User: How can a small helical binder hold a mostly helical surface that mixes exposed hydrophobic side chains with charged ones? The target is an EthD family reductase from Zavarzinia.

Target: MGERHEMIKLMVCMRRHPGMSREQFLHYWRDVHGPMAVERAELLGIRRYVQNVTAHEEISQALTAARGTPQPYDGIDALYWDSIGAMLDHLSTPEGGRAASELFLDHINFVDYSDSPIFIGEEIDVYGSA

Starting binder: MKGLSVKEQKEQIKLAVKEEYDFLAGVYLLKKKQDADDNHDELNRIYLNNLKEYFDALENKFKDEPEVLEFIKKLRRKYIREFKRVMQ

Folding the sequences together gives this model.
Amino acid sequence: MGERHEMIKLMVCMRRHPGMSREQFLHYWRDVHGPMAVERAELLGIRRYVQNVTAHEEISQALTAARGTPQPYDGIDALYWDSIGAMLDHLSTPEGGRAASELFLDHINFVDYSDSPIFIGEEIDVYGSA
Amino acid sequence: MKGLSVKEQKEQIKLAVKEEYDFLAGVYLLKKKQDADDNHDELNRIYLNNLKEYFDALENKFKDEPEVLEFIKKLRRKYIREFKRVMQ
Repeated sequence: MGERHEMIKLMVCMRRHPGMSREQFLHYWRDVHGPMAVERAELLGIRRYVQNVTAHEEISQALTAARGTPQPYDGIDALYWDSIGAMLDHLSTPEGGRAASELFLDHINFVDYSDSPIFIGEEIDVYGSA
Repeated sequence: MKGLSVKEQKEQIKLAVKEEYDFLAGVYLLKKKQDADDNHDELNRIYLNNLKEYFDALENKFKDEPEVLEFIKKLRRKYIREFKRVMQ
């Protein structure tokens, strides 16, 4: 199988801020937060950043109803590093630490912290083209 | 935090600060464990400064909301004291 398990990603599963419409959330995430991440990517050592936008609302709602679980997240940020070591090395510099704090502080403007889990994962290529 | 009561704002801020602190302290401890040098002065300075800068930015964001700002200052005192203990 593919050898992509060494690269790690941070997944931020976001529910929008309670006072925010879905349109306001998507606008802020795409047009305000996204550029902030791009501007800081080199200092953070981020190799890739993907915004996974919850979409096709009718189908997504039908899937949620069929499973009987909570509403889907409004989106999932995926931020990639070469390794845990690479991530830690960047975060331990003054500039990298500041960049991380600034980027994550920005979540207070559009993310509901009470139900927006965050965790590390690794991708394993099981099927499909490169 | 448009549309939130002061109580709701404080709750979101409390959760955000806890997340920031736990991540920062966790990363600090991992780097300290990996560091072969017994002198951690530089690592301590970097992380303490980052935590202080985080609170500076947060206080500035809410500078025009006195009740929220006072709550943030309380959290700052709590977590700076806690991190100083972690660095020992």

Model: It must cover the hydrophobic groups while leaving the polar ones with partners or water. All structures and binding effects here are a prediction model's estimates, not measurements. Each trial mutates the binder and is compared with the working design, the best so far.

User: Loop residue Leu4 rests on target His17 and Pro18, and Gln12 in helix 1 hydrogen-bonds to target Asp112 and the Tyr113 backbone. Would Leu4Ala with Gln12Asp be a step backward?

Model: Yes, predicted binding worsens, so both are dropped. Ala4 loses contact, and Asp12 bonds to target His17 but sits near Asp112. Lost packing and charge repulsion may both contribute.

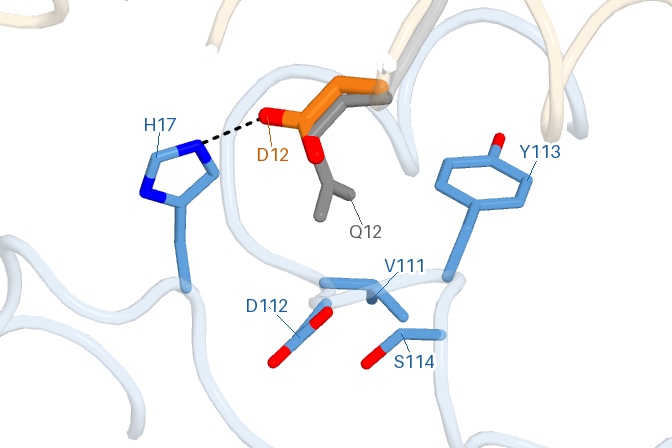
Gln12Asp near target His17 and Asp112, with the old side chain gray, the new one orange and target residues blue. In every panel, a dashed line is a polar contact in that particular model; the description keeps to bonds found in a majority of the models.

User: In helix 1, Phe23 touches target Leu91 and Leu30 touches Leu88. In helix 2, Lys61 meets target Ile108 and bonds to Asn109. Does binding go down after Phe23Asn, Leu30Phe and Lys61Arg?

Model: No, it is predicted to stay level, and ties are not kept. Phe30 still covers target Leu88, Asn23 loses contact, and Arg61 only grazes Asn109. The lost contacts seem dispensable here.

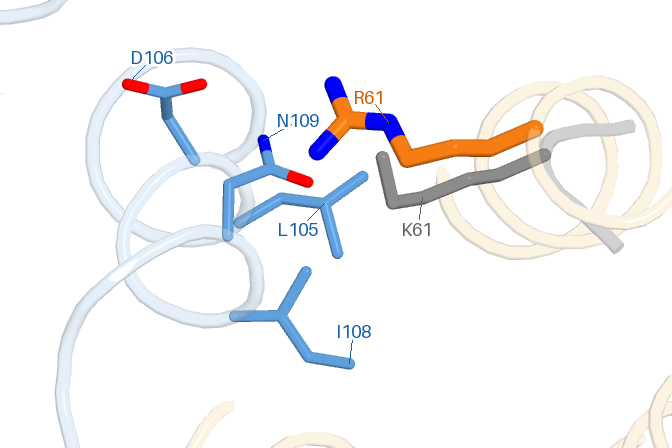
Lys61Arg beside target Ile108 and Asn109.

User: Gln34 in helix 1 grazes target Leu88, Tyr54 in helix 2 touches Ser101 and Leu105, and Glu82 in helix 3 has no steady contact. Describe how the Gln34Asp, Tyr54Phe, Glu82Leu variant binds.

Model: About like the working design, in the model. Asp34 and Leu82 make no lasting contact. Phe54 keeps target Leu105, suggesting the ring matters more than the hydroxyl.

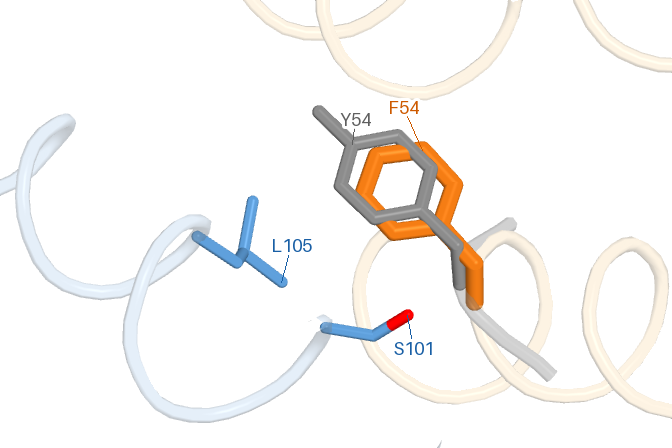
Tyr54Phe with target Ser101 and Leu105.

User: Loop residue Lys2 brushes target Gly19, and Ala16 in helix 1 lies against Tyr113. Where does Lys2Leu with Ala16Leu stand?

Model: Behind the working design in predicted binding. Leu2 loses contact, while Leu16 adds target Leu105 and Ile108. The extra packing doesn't explain the decline.

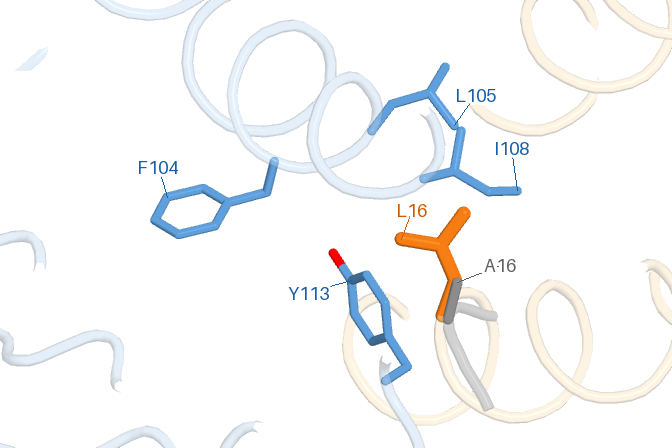
Ala16Leu among target Leu105, Ile108 and Tyr113.

User: Glu20 in helix 1 bonds to target Ser101. Would Glu20Lys be a setback, with Lys2Arg near target Gly19 and Phe23Leu at Leu91?

Model: No, the prediction is more like standing still. Lys20 keeps the bond, Leu23 shifts to target Phe104, and Arg2 skims His17 and Gly19. A serine hydroxyl can partner either charge, which may explain the tolerance.

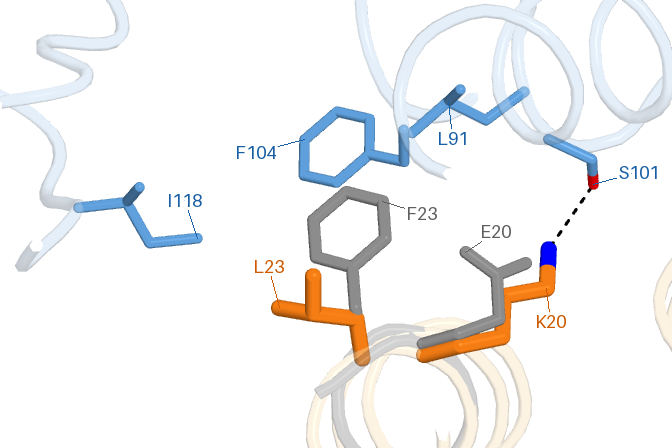
Phe23Leu and Glu20Lys near target Leu91, Ser101 and Phe104.

User: In helix 1, Val27 touches target Leu88 and Leu91, and Lys31 touches Ser92 and forms a salt bridge with Asp89. Does binding fall with Val27Ile, Lys31Ile and, beside target Tyr113, Ala16Tyr?

Model: Yes, predicted binding falls sharply. Tyr16 adds target Ile108 and a bond to the Val111 backbone, but Ile27 loses Leu88 and Ile31 cannot pair with Asp89. Leaving that carboxylate unpartnered may be costly.

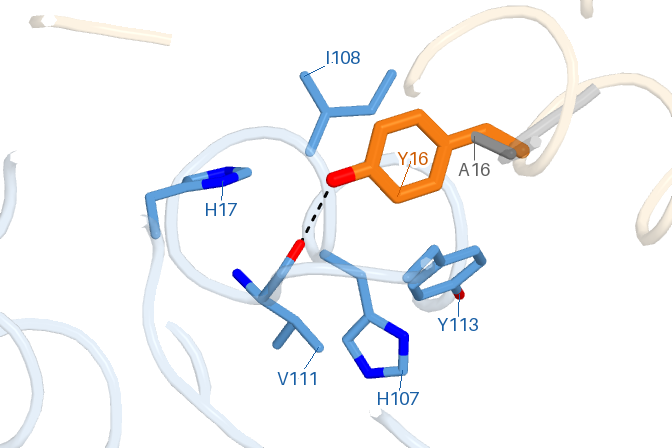
Ala16Tyr with target Ile108, Val111 and Tyr113.

User: Ile13 in helix 1 touches target Ile108, Ala57 in helix 2 grazes Leu105, and Lys31 pairs with Asp89. How does the Ile13Trp, Lys31Leu, Ala57Val variant compare?

Model: It is expected to bind far more weakly. Trp13 adds target Leu105, which Val57 only brushes. The Asp89 salt bridge disappears, as does binder Lys61's hold on target Ile108 and Asn109, so either loss could matter.

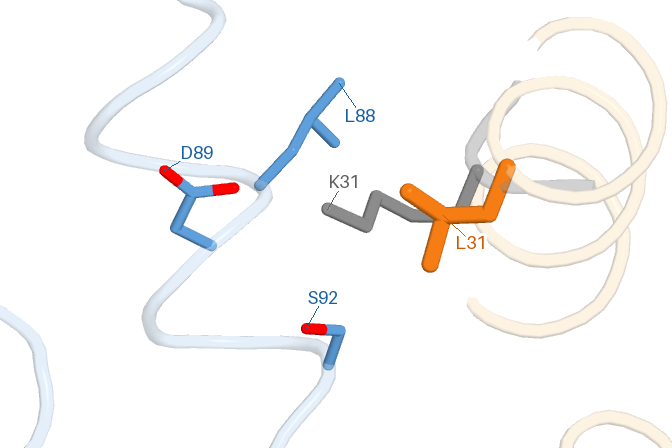
Lys31Leu beside target Asp89 and Ser92.

User: In helix 2, Leu43 skims target Ser92 and Asn50 lies on Gly97. Where do Leu43Ile and Asn50Gln land, with Ala16Asn at target Tyr113?

Model: Level with the working design, by prediction. Asn16 touches target Ile108 and bonds to the Phe104 backbone, Gln50 adds a bond to the Thr93 backbone, and Ile43 loses contact. The new bonds may merely replace bonds to water.

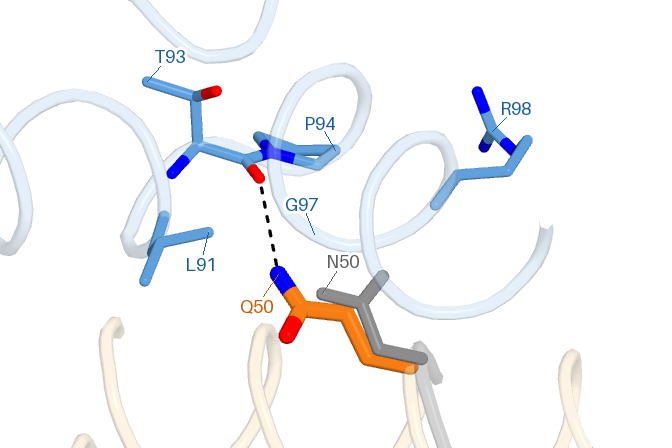
Asn50Gln near target Thr93 and Gly97.

User: Leu58 in helix 2 lightly touches target Leu105 and Ile108, and Phe23 rests on Leu91. Would Phe23Met with Leu58Phe be a step backward?

Model: No, modelled binding holds steady. Phe58 settles against both its target neighbours while Met23 loses contact, possibly an even trade.

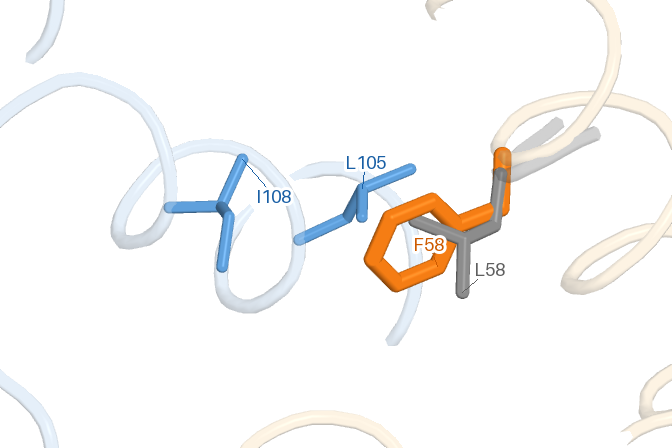
Leu58Phe against target Leu105 and Ile108.

User: Ala16 and Glu19, a turn apart, both touch target Tyr113. Does binding drop after Ala16Leu and Glu19Leu?

Model: No, it stays level in the model. Both leucines reach target Phe104 and Tyr113, and Leu16 also meets Ile108. Hydrophobic packing at 19 might offset a cost at 16.

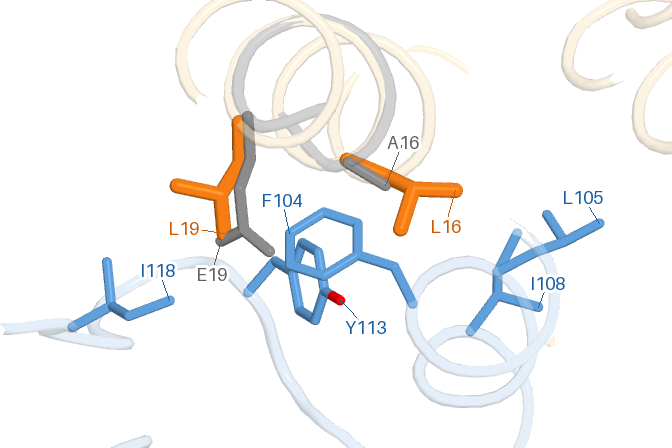
Ala16Leu and Glu19Leu near target Phe104, Ile108 and Tyr113.

User: Glu53 in helix 2 pairs with target Arg98, Lys31 pairs with Asp89, and Leu43 skims Ser92. Describe the Lys31Tyr, Leu43Tyr, Glu53Lys variant.

Model: Its predicted binding matches the working design's. Tyr31 covers target Leu88 and Ser92 and hydrogen-bonds to Asp89, so a neutral donor may suffice. Tyr43 makes no steady contact. Lys53 lies against target Arg98 despite their like charges, suggesting that salt bridge is expendable.

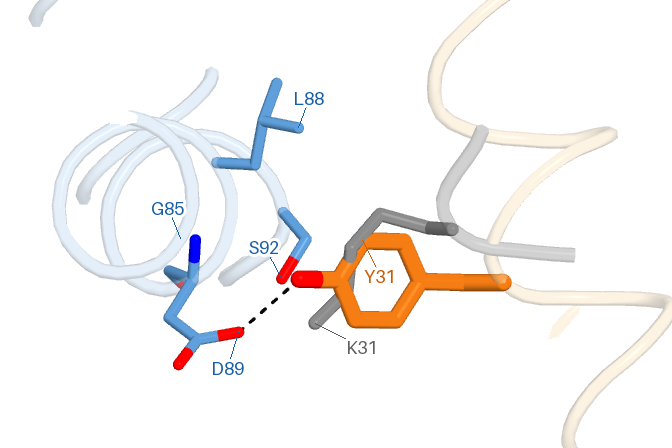
Lys31Tyr with target Leu88, Asp89 and Ser92.

User: With Ala16 on target Tyr113 and Lys31 on Asp89 and Ser92, where does Ala16Leu plus Lys31Arg stand?

Model: Behind, in the prediction. Arg31 preserves lysine's contacts, and Leu16 again adds target Leu105 and Ile108. Suspicion falls on Leu16, perhaps through crowding, though it is never tested alone.

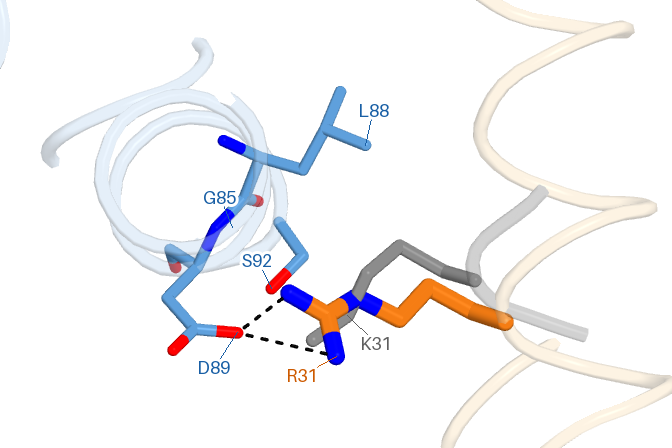
Lys31Arg near target Asp89 and Ser92.

User: Glu19 touches target Tyr113, and Asn50 touches Gly97. Would Glu19Asp with Asn50Ala be a setback?

Model: No, computed binding is about the same. The shorter Asp19 and Ala50 just graze target Tyr113 and Ser101, respectively, so the original contacts probably contribute little.

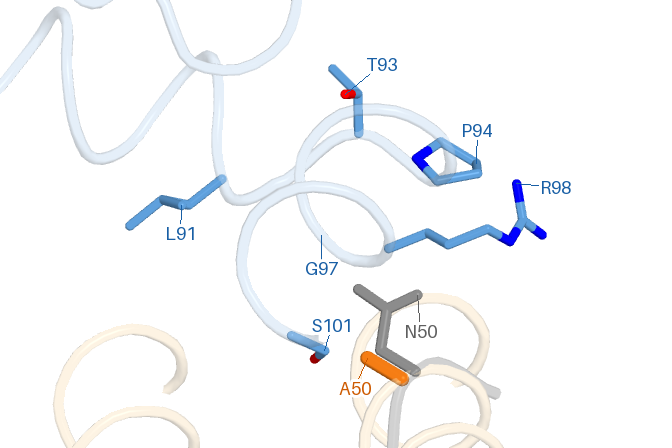
Asn50Ala near target Gly97 and Ser101.

User: Ile13 rests on target Ile108, while Gln34 and Ala57 brush Leu88 and Leu105. Does binding go down after Ile13Val, Gln34Arg and Ala57Gly?

Model: No, predicted binding goes up, and all three enter the working design. Arg34 pairs with target Asp89 and bonds to the Gly85 backbone. Val13 and Gly57 make only light contact, while binder Leu58 settles on target Leu105. Arginine's long reach and positive charge plausibly help, but its share isn't isolated.

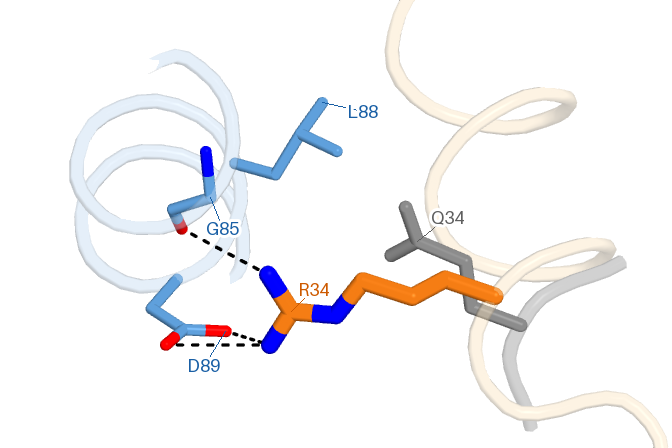
Gln34Arg with target Gly85 and Asp89.

User: Leu15 in helix 1 touches target Tyr113 and Ser114, while Lys31 and Glu53 pair with Asp89 and Arg98. How does the Leu15His, Lys31Leu, Glu53Met variant compare?

Model: It is predicted to bind much more weakly. His15 keeps its neighbours, Leu31 touches target Leu88 and Ser92, and Met53 lies on Arg98. Both salt bridges vanish, and binder Phe23, Val27 and Arg34 lose contacts too. Every sharp decline so far includes a side chain at 31 that cannot bond to target Asp89.

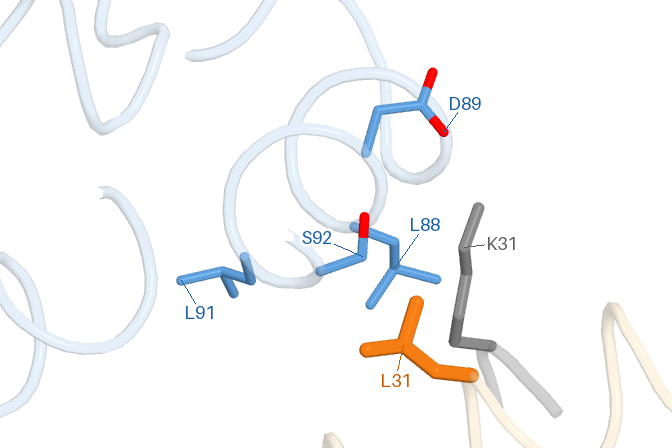
Lys31Leu near target Leu88, Asp89 and Ser92.

User: Glu20 bonds to target Ser101, and Glu53 pairs with Arg98. Where does Glu20Phe with Glu53Tyr stand?

Model: Ahead in predicted binding, so both join the working design. Phe20 covers target Ser101 and Phe104. Tyr53 lies along target Arg98, Ser101 and Glu102, hydrogen-bonding to the last. Broad rings probably bury more of this helix than glutamates do, though either mutation could dominate.

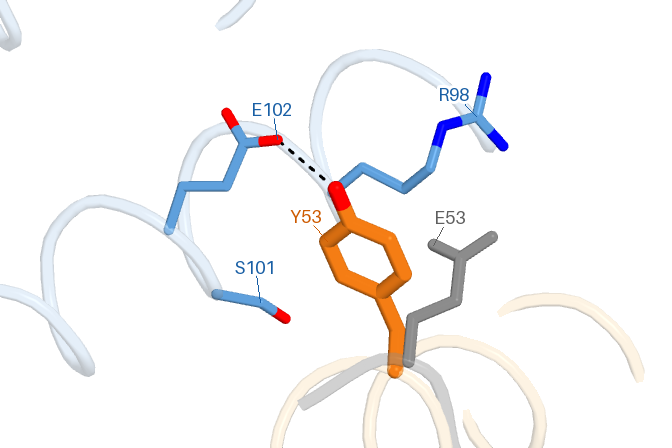
Glu53Tyr against target Arg98, Ser101 and Glu102.

User: Loop residue Met1 touches target His17 and Ile108, and Phe20 covers Ser101 and Phe104. Would Met1Val with Phe20His be a step backward?

Model: No, the model shows little change, and neither is kept. Val1 retains only target His17. His20 keeps both contacts, so a more polar ring seems acceptable.

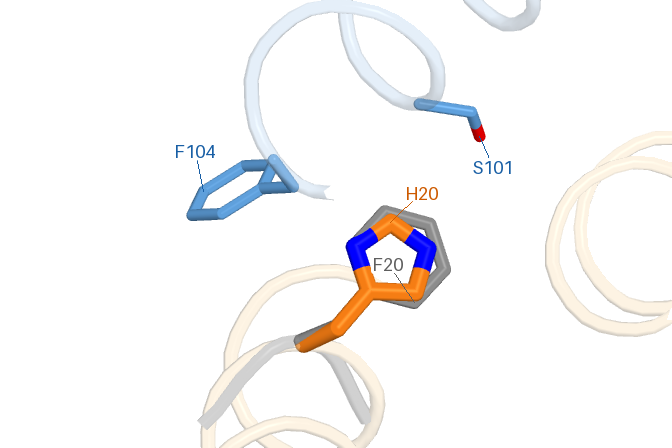
Phe20His beside target Ser101 and Phe104.

User: Which design is best overall, and what does this target want?

Model: The best carries Ile13Val, Glu20Phe, Gln34Arg, Glu53Tyr and Ala57Gly. It is predicted to bind far better than the start, with a confidently modelled interface.

Final binder: MKGLSVKEQKEQVKLAVKEFYDFLAGVYLLKKKRDADDNHDELNRIYLNNLKYYFDGLENKFKDEPEVLEFIKKLRRKYIREFKRVMQ

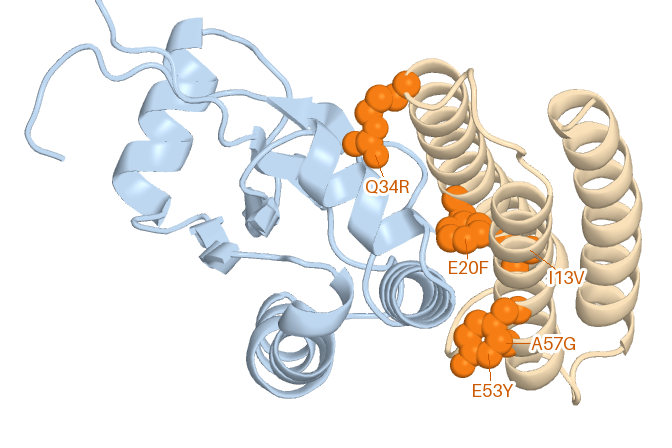
The final complex, with the target pale blue, the binder pale orange and the mutated side chains as orange spheres.

The predictions favor polar partners for target Asp89: lysine, or another donor such as tyrosine, at binder position 31, and arginine at 34. They favor rings at binder 20 and 53, over the target helix from Arg98 to Phe104. Around these, binder Val27 and Leu30 cover target Leu88, while Tyr54, Leu58 and Phe62 give hydrophobic cover to the patch of Phe104, Leu105 and Ile108. Binder positions 23 and 50 appear tolerant.

They disfavor leucine or isoleucine at binder 31 and, less certainly, bulk at 16 or a shortened residue 4 combined with an acid at 12, near target Asp112. Because the mutations come in groups, each single-position preference remains an inference.